# Fitting a minibinder to a shallow, nonpolar face of a bacterial alpha/beta hydrolase

A protein surface rich in alanine, leucine and proline offers few side chains for hydrogen bonding. A partner must recognize it largely by shape, covering nonpolar atoms without crowding them or stranding polar groups away from water. Such a site, formed by a helix and neighboring strands and loops of a bacterial alpha/beta hydrolase, was the target of a 73-residue minibinder.

Target sequence: MDQTIVIVPGIGNSGPDHWQSYWEAALPGAVRMAPASWDAPDLRDWMAALDEAVAQAATPPVLICHSLGCLLFAHWHAASTRVVRGVLLVAVPDPGGPRFPAVARAFANVPDGDFGGLPVLAIASSDDGYDPSGHGVAWASERGATPLLLGPRGHLNAEAGLAQWPEGRALFTAFAAGLRG

Starting binder: KVLTEEEIKKEAKEKIRAAMVKNRPFISDENLKIVRTIAIKNLYPDYNFTDEELDELFNEVKKELEKEDKKKQ

Here is the predicted structure of the unmutated complex.
């Protein structure tokens, strides 16, 4: 695979047991965005970190986003003219839900808009405590993403025990094979 | 180069086959079809594949692979 990849974690970063960390190690040329704080997320800082990671990519990258990182992507996309080849959104949280972290409230008010024909795959878990109503796939679909609801895989984080997540890697690879450029 | 409808469908079928061979140990045919439908439509944006056309190609590949698997038993 000749794709540049940017890893976009959620609040708290993705530790060594998170599938994003396994994928980052396995995918040649994958880089993780680098905000100033993972635990006190500042929207301006996170948007700048994502923008820098995309700007440094040798070719338009594919973004692999988890949780709060999915909302970050939507904010960044609404404000940016930079080109990406495609986006994987995993476990989009409900920003109005009871478990949405107060420290991330600035991320909740995503600007109106859609993804403008950009290929986006949105993978959700049927028992995600951060999205119990299924808001995330509906929200992503309304913006033009292809929604894909898996069965119960929790928040699709390290606690879900996915390790390398072969299922998700196969879904991503099948999706990425259709990306141009 | 302008591809004919038949050539576009042949290329799409080859891409579906490659994806199925690579990924079928890890994901269901249903989920693979969802993901490959968007991927193929993106690769051929001017052709306007219908979901029905893609279902047919997917099922053809699935049958072909099943035949091949039985021959290897």
């Amino acid at each position: 695979m000749d794709q540049t990849i940017v890893i976009v974690p959620g609040i708290g970063n993705s530790g060594p047991d998170h599938w994003q960390s396994y994928w980052e190690a396995a995918l040649p040329g994958a880089v993780r965005m680098a905000p100033a704080s993972w635990d006190a997320p500042d929207l301006r800082d996170w948007m700048a970190a994502l923008d820098e990671a995309v700007a440094q990519a040798a070719t338009p990258p594919v973004l692999i986003c988890h949780s709060l990182g999915c909302l970050l992507f939507a904010h960044w996309h609404a404000a940016s003219t930079r080109v990406v080849r495609g986006v994987l959104l995993v476990a989009v949280p409900d920003p109005g839900g009871p478990r949405f972290p107060a420290v991330a409230r600035a991320f909740a008010n995503v600007p109106d808009g859609d993804f403008g024909g950009l290929p986006v795959l949105a993978i959700a878990s049927s028992d995600d405590g951060y999205d119990p109503s299924g808001h995330g796939v509906a929200w992503a679909s309304e913006r033009g993403a292809t929604p894909l609801l898996l069965g119960p895989r929790g928040h699709l984080n390290a606690e879900a025990g996915l390790a390398q997540w072969p299922e998700g890697r196969a879904l991503f690879t099948a999706f990425a094979a259709g990306l141009r450029g | 180069k302008v591809l004919t409808e038949e050539e576009i469908k042949k290329e799409a079928k080859e891409k579906i086959r490659a994806a199925m061979v690579k990924n079928r140990p890890f994901i269901s045919d249903e989920n693979l079809k969802i993901v490959r439908t968007i991927a193929i439509k993106n690769l051929y944006p001017d052709y306007n594949f219908t979901d029905e056309e893609l279902d047919e190609l997917f099922n053809e590949v699935k049958k072909e692979l099943e035949k091949e698997d039985k021959k290897k038993q």

All structures and binding outcomes here were computed, and none was measured. Each round tested one swap in the binder against the reference, the best design up to that point.

## Round 1: A39I

As a result of A39I, predicted affinity decreased. The binder's A39, in its second helix, had grazed target A174, F175 and G178. With isoleucine, the complex could not be modelled reliably. The helix probably passed too close to the target here to admit a branched side chain.

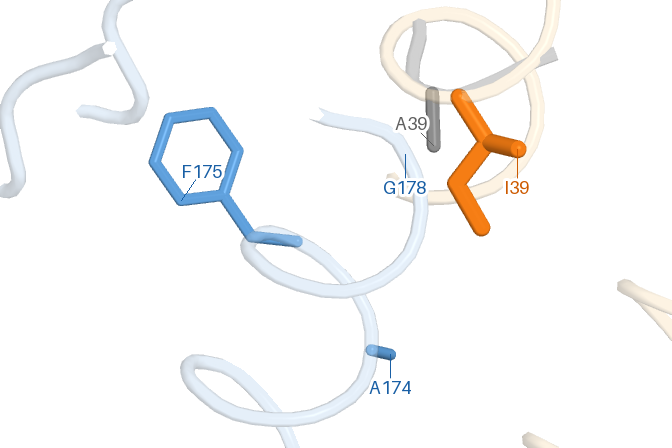
A39I beside target A174, F175 and G178, with the old side chain in gray, the new one in orange and target residues in blue. The close-ups each come from a single predicted structure, whose polar contacts are dashed; a bond that most other predictions lack is treated as absent in the text.

## Round 2: N31D

Next came N31D, and modelled affinity for the target worsened. The binder's N31, early in the second helix, had rested on target L148, whereas the variant had no dependable placement. Aspartate is similar in size but charged, and shielding a charge against leucine was plausibly costly.

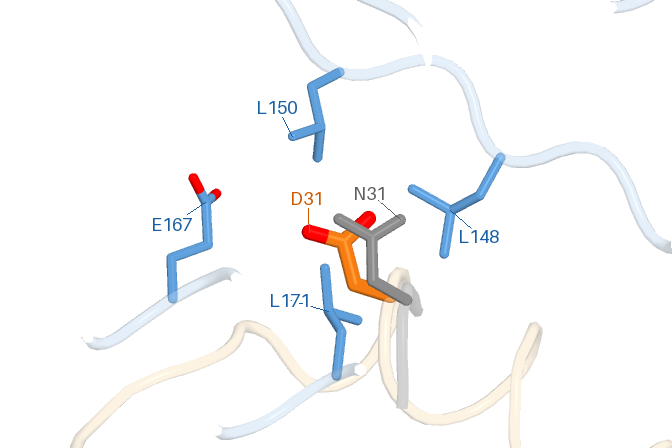
N31D, laid onto the earlier design's pose, with target L148, L150, E167 and L171.

## Round 3: N42A

The prediction was that N42A weakened binding. Late in the second helix, the binder's N42 had hydrogen-bonded to the backbone of target G178, while its own backbone bonded to target R180. The variant's pose was uncertain. Removing the side-chain amide likely cost a polar anchor.

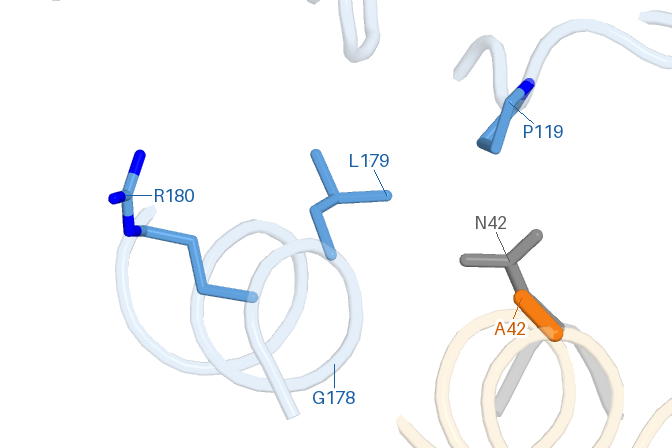
N42A with target P119, G178, L179 and R180.

## Round 4: V35Y

V35Y, applied to this binder, yielded a much looser predicted complex. The binder's V35, midway along the second helix, had nestled against target L121, A174 and F175. No trustworthy pose emerged with tyrosine, whose ring and hydroxyl probably overfilled this nonpolar hollow.

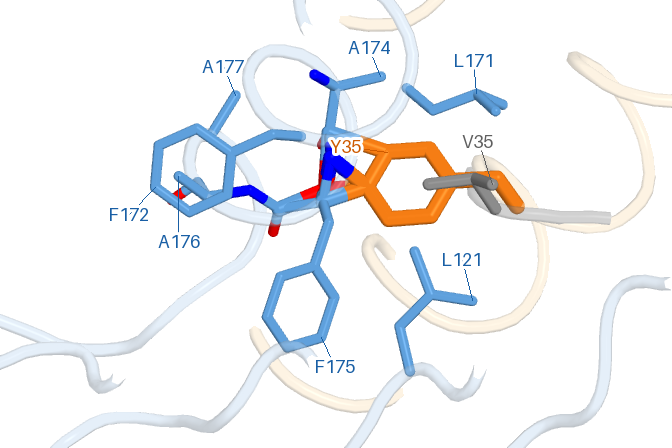
V35Y with target residues including L121, L171, A174 and F175.

## Round 5: V35I

When V35I was introduced into the reference, computed binding declined. Isoleucine kept valine's branching and nonpolar character, yet the fit against target L121, A174 and F175 gave way to an uncertain pose. Taken with the tyrosine result, this suggested little room for even one extra carbon.

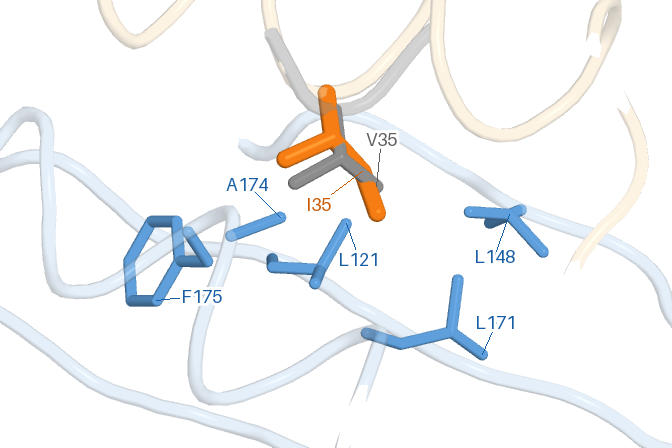
V35I with target L121, L148, L171, A174 and F175.

## Round 6: L32Y

Set against the reference, the L32Y variant was predicted to bind more weakly. The binder's L32, in the second helix, had only brushed target A174, and the variant could not be placed with assurance. So faint an original contact did not explain the loss.

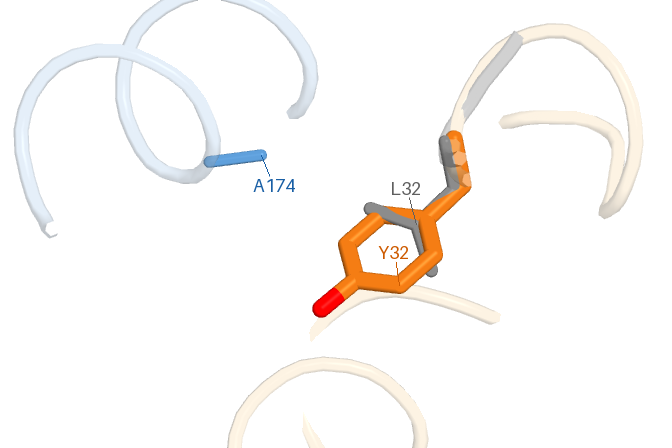
L32Y beside target A174.

## Round 7: F26W

As a result of F26W, expected affinity fell. The binder's F26, in the loop between its first two helices, had lain on target P166 and A170. Tryptophan left the binding arrangement unresolved, perhaps because its larger double ring could not settle on that small patch.

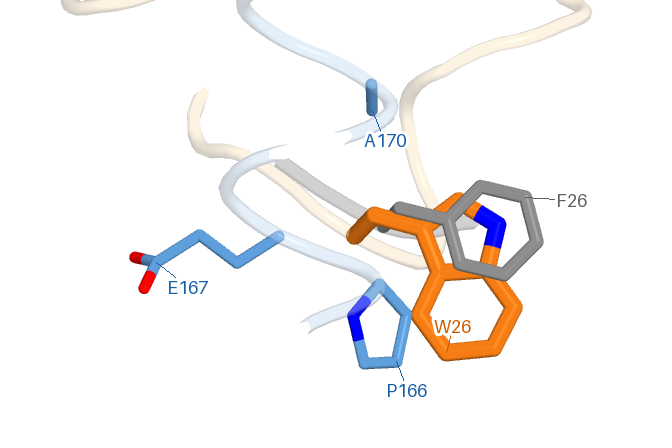
F26W with target P166, E167 and A170.

## Round 8: F26A

With F26A, predicted affinity for the target was roughly maintained, and the reference stayed as it was. Alanine gave up the ring's packing on target P166 and A170 and merely skimmed E167 and A170. The ring apparently contributed little, so this position tolerated shrinking better than growing.

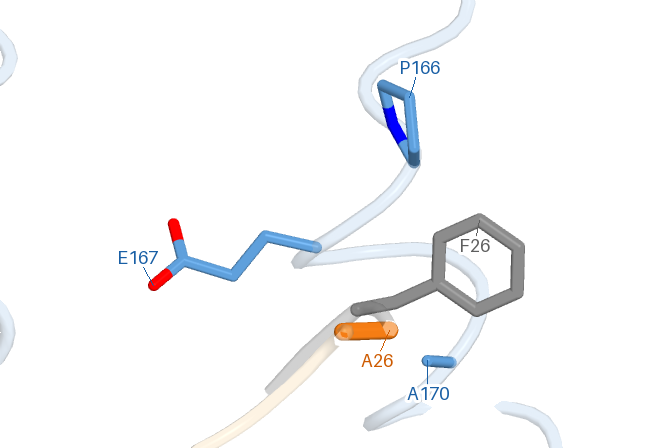
F26A with target P166, E167 and A170.

## Round 9: N42F

The expectation from modelling was that N42F greatly weakened binding. Phenylalanine could not reproduce the side-chain hydrogen bond to the backbone of target G178, and no reliable pose remained. Both small and large nonpolar replacements had now fared worse, pointing to a need for the amide; the ring may have added crowding.

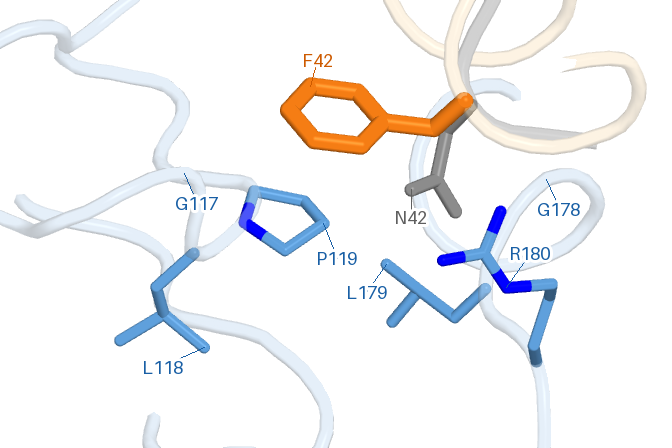
N42F, laid onto the earlier design's pose, with target residues including P119, G178, L179 and R180.

## Round 10: I38F

I38F yielded a tighter predicted binder and became the reference. The binder's I38, in the second helix, had packed against target T146 and F175. Phenylalanine kept the F175 contact and traded T146 for P119, in a target loop. Aromatic rings pair well with both proline and phenylalanine, and the broader nonpolar side chain probably covered this patch better.

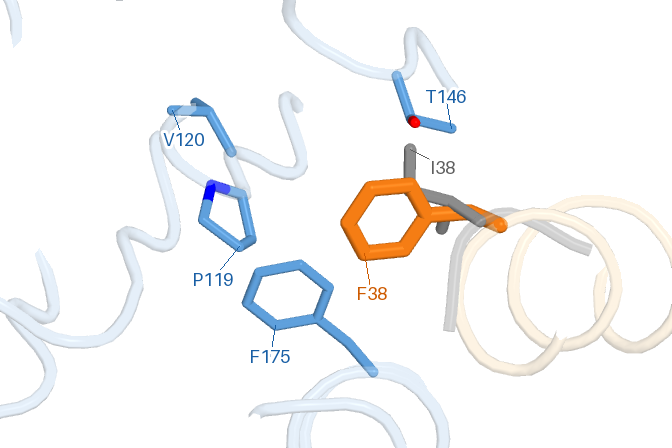
I38F with target P119, V120, T146 and F175.

## Round 11: N23H

When N23H was introduced into the reference, modelled binding improved greatly, and the swap was carried forward with I38F. The binder's N23, in the first helix, had touched target A170. Histidine extended that contact to T173 and A174. No new hydrogen bond appeared, so the gain likely came from a flat, moderately polar ring covering more of the target helix.

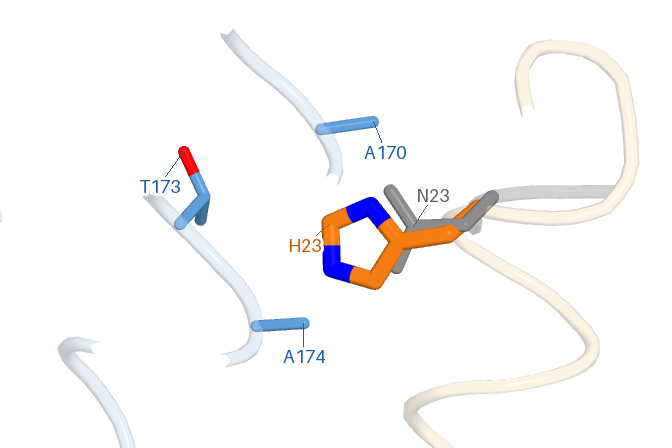
N23H with target A170, T173 and A174.

## Round 12: I34A

Compared with the new reference, the I34A variant was expected to bind more weakly. The binder's I34, in the second helix, had made glancing contact with target T146, P147 and L148. Alanine lost P147, while the binder's F38 picked up T146. Even light nonpolar cover of this strand seemed useful, although isoleucine may also have supported neighboring binder side chains.

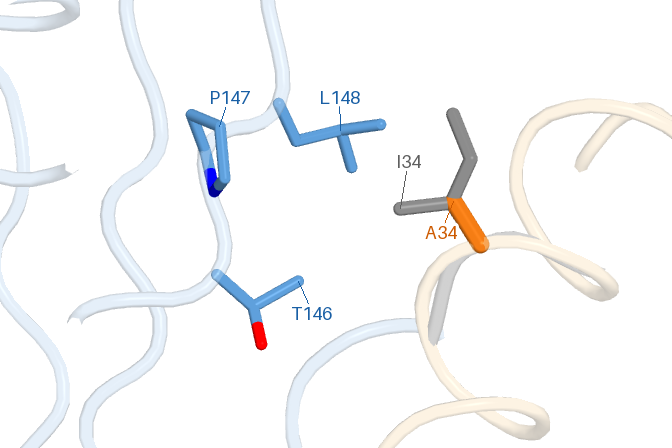
I34A with target T146, P147 and L148.

## Round 13: K22D

As a result of K22D, computed affinity decreased. The binder's K22, in the first helix, had just reached target T173. Aspartate made no lasting contact, and the neighboring H23 lost its packing on target A174. A short acidic residue, less favorable to helices than lysine, may have unsettled the histidine's position.

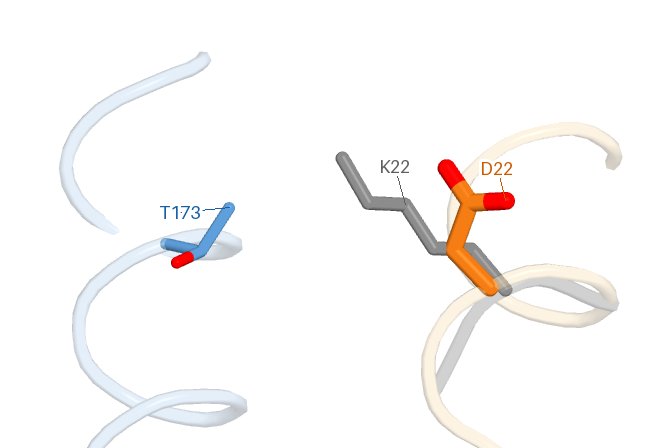
K22D beside target T173.

## Round 14: K22P

With K22P, predicted affinity for the target worsened sharply. Proline also gave up the faint contact with target T173, which alone hardly explained so large a drop. It lacks the backbone NH that a helix uses for hydrogen bonding, so it probably distorted the segment presenting the binder's H23.

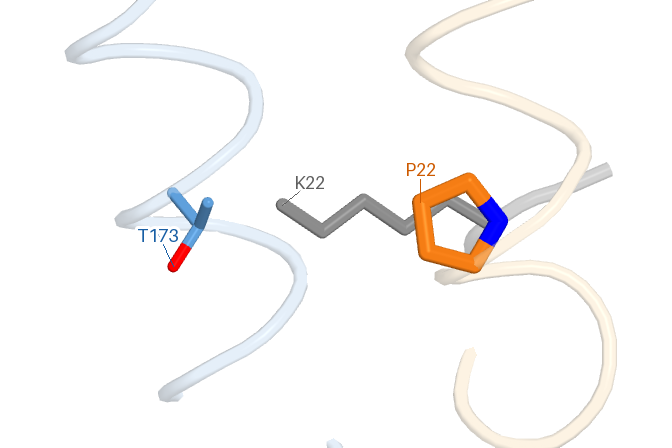
K22P beside target T173.

## Round 15: R36M

The prediction was that R36M strengthened binding, and it joined I38F/N23H in the reference. The binder's R36, in the second helix, had packed on target A174 and hydrogen-bonded to its backbone. Methionine only grazed that residue, so the contacts did not account for the gain. Possibly the hydrogen bond had not repaid the cost of holding a charge against a nonpolar surface.

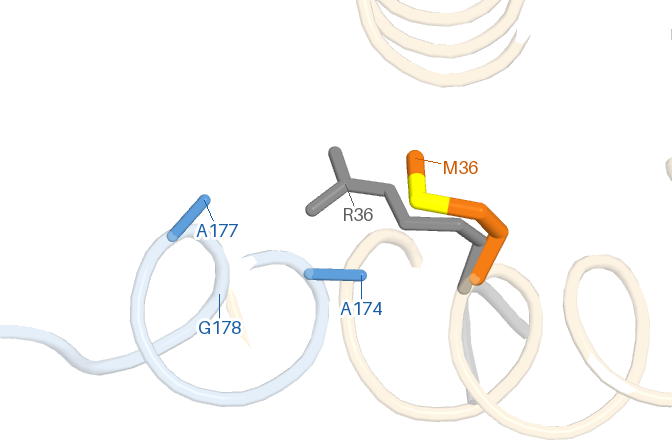
R36M with target A174, A177 and G178.

## Round 16: I27E

I27E, applied to the reference, yielded a far looser binder in the model. The binder's loop residue I27 had packed against target E167, A170 and L171. Glutamate still met E167 and L171 but lost A170 and put its negative charge near that of E167. The binder's F26 also lost target A170, while M36 settled onto target A174. Repulsion and poorer nonpolar cover were the likely causes.

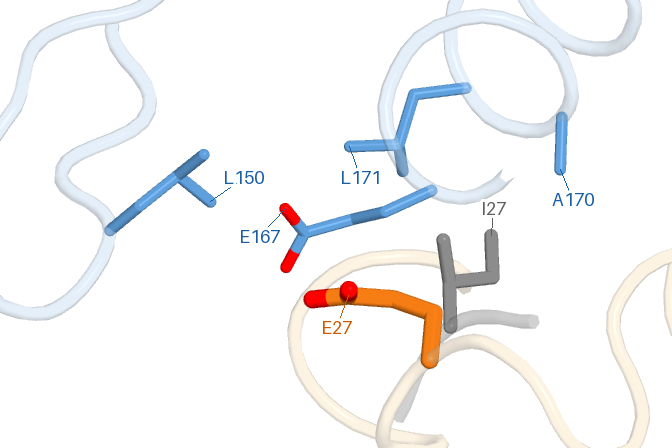
I27E with target L150, E167, A170 and L171.

## Round 17: A39Q

When A39Q was introduced into the reference, predicted binding declined steeply. The binder's A39 had lightly touched target A174 and G178. Glutamine hydrogen-bonded to the backbone of A174 and packed on A177 and G178, so the added contacts were no guide to the outcome. As with isoleucine, extra bulk probably hindered the helix's close approach.

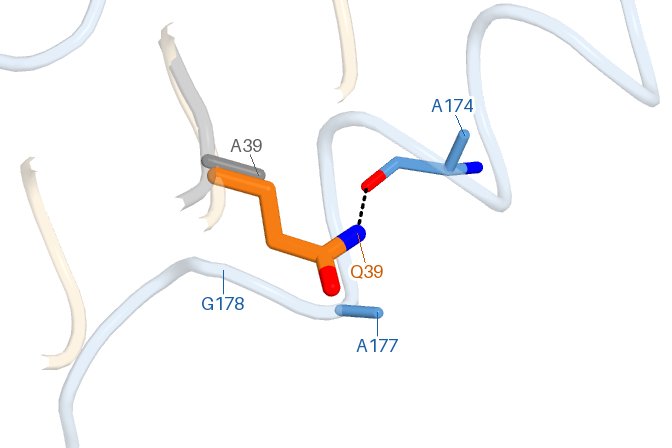
A39Q with target A174, A177 and G178.

## Round 18: F38L

The F38L variant and the reference were predicted to bind about equally, and phenylalanine was retained. The binder's F38 had by then covered target P119, F175 and L179. Leucine packed on target T146 and F175, while the binder's N42 took up contact with P119. Aromaticity therefore seemed unnecessary in this background, where another sizable nonpolar residue served as well.

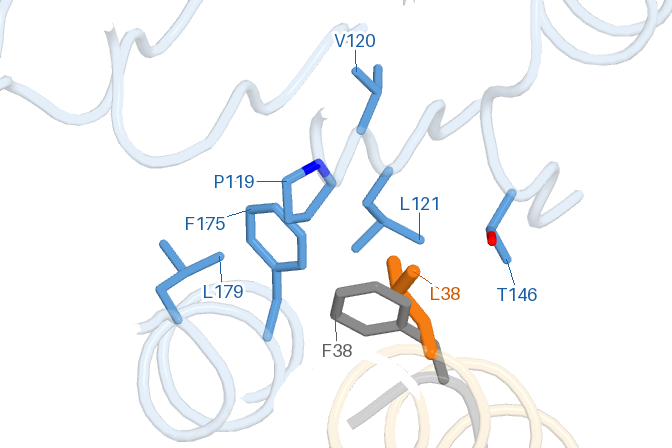
F38L with target P119, V120, L121, T146, F175 and L179.

## The resulting design

The best design carried N23H/R36M/I38F. Its interface was modelled with confidence, and its predicted binding was far stronger than that of the starting binder.

Final binder: KVLTEEEIKKEAKEKIRAAMVKHRPFISDENLKIVMTFAIKNLYPDYNFTDEELDELFNEVKKELEKEDKKKQ

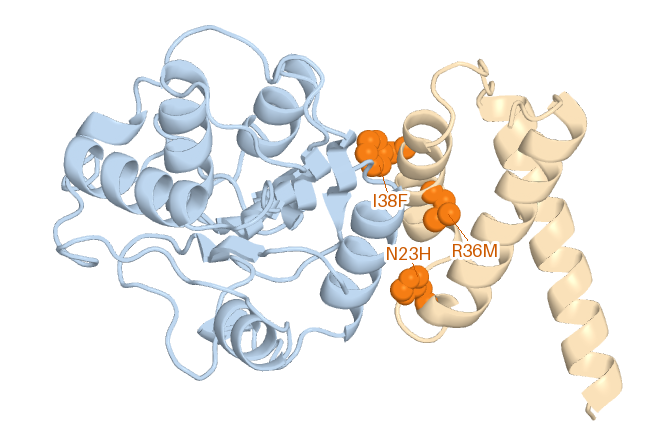
The whole final complex, with the target in pale blue, the binder in pale orange and side chains that differ from the start as orange spheres.

## What this target wants from a binder

The predictions favored close, mostly nonpolar cover of the target helix from P166 to G178 and the adjoining strands and loops. In the binder's second helix, that meant valine at 35 against target L121, A174 and F175, alanine at 39, and phenylalanine or leucine at 38 against target F175. Isoleucine was preferred to alanine at 34, and methionine to arginine at 36.

Elsewhere on the binder, the models favored histidine at 23 over target A170 and T173, and isoleucine at 27 against target E167, A170 and L171. Asparagine was preferred at 31, beside target L148, and at 42, where it bonded to the backbone of target G178. The binder's F26 could shrink to alanine with little predicted change. Its L43 and P45 touched target G178 and R180, respectively, but went untested.

The predictions disfavored added bulk at binder positions 26, 32, 35 and 39, acidic residues at 22, 27 and 31, proline at 22, and nonpolar replacements at 42. An extra hydrogen bond did not by itself improve predicted binding, and fitting each side chain to the available space appeared to matter more.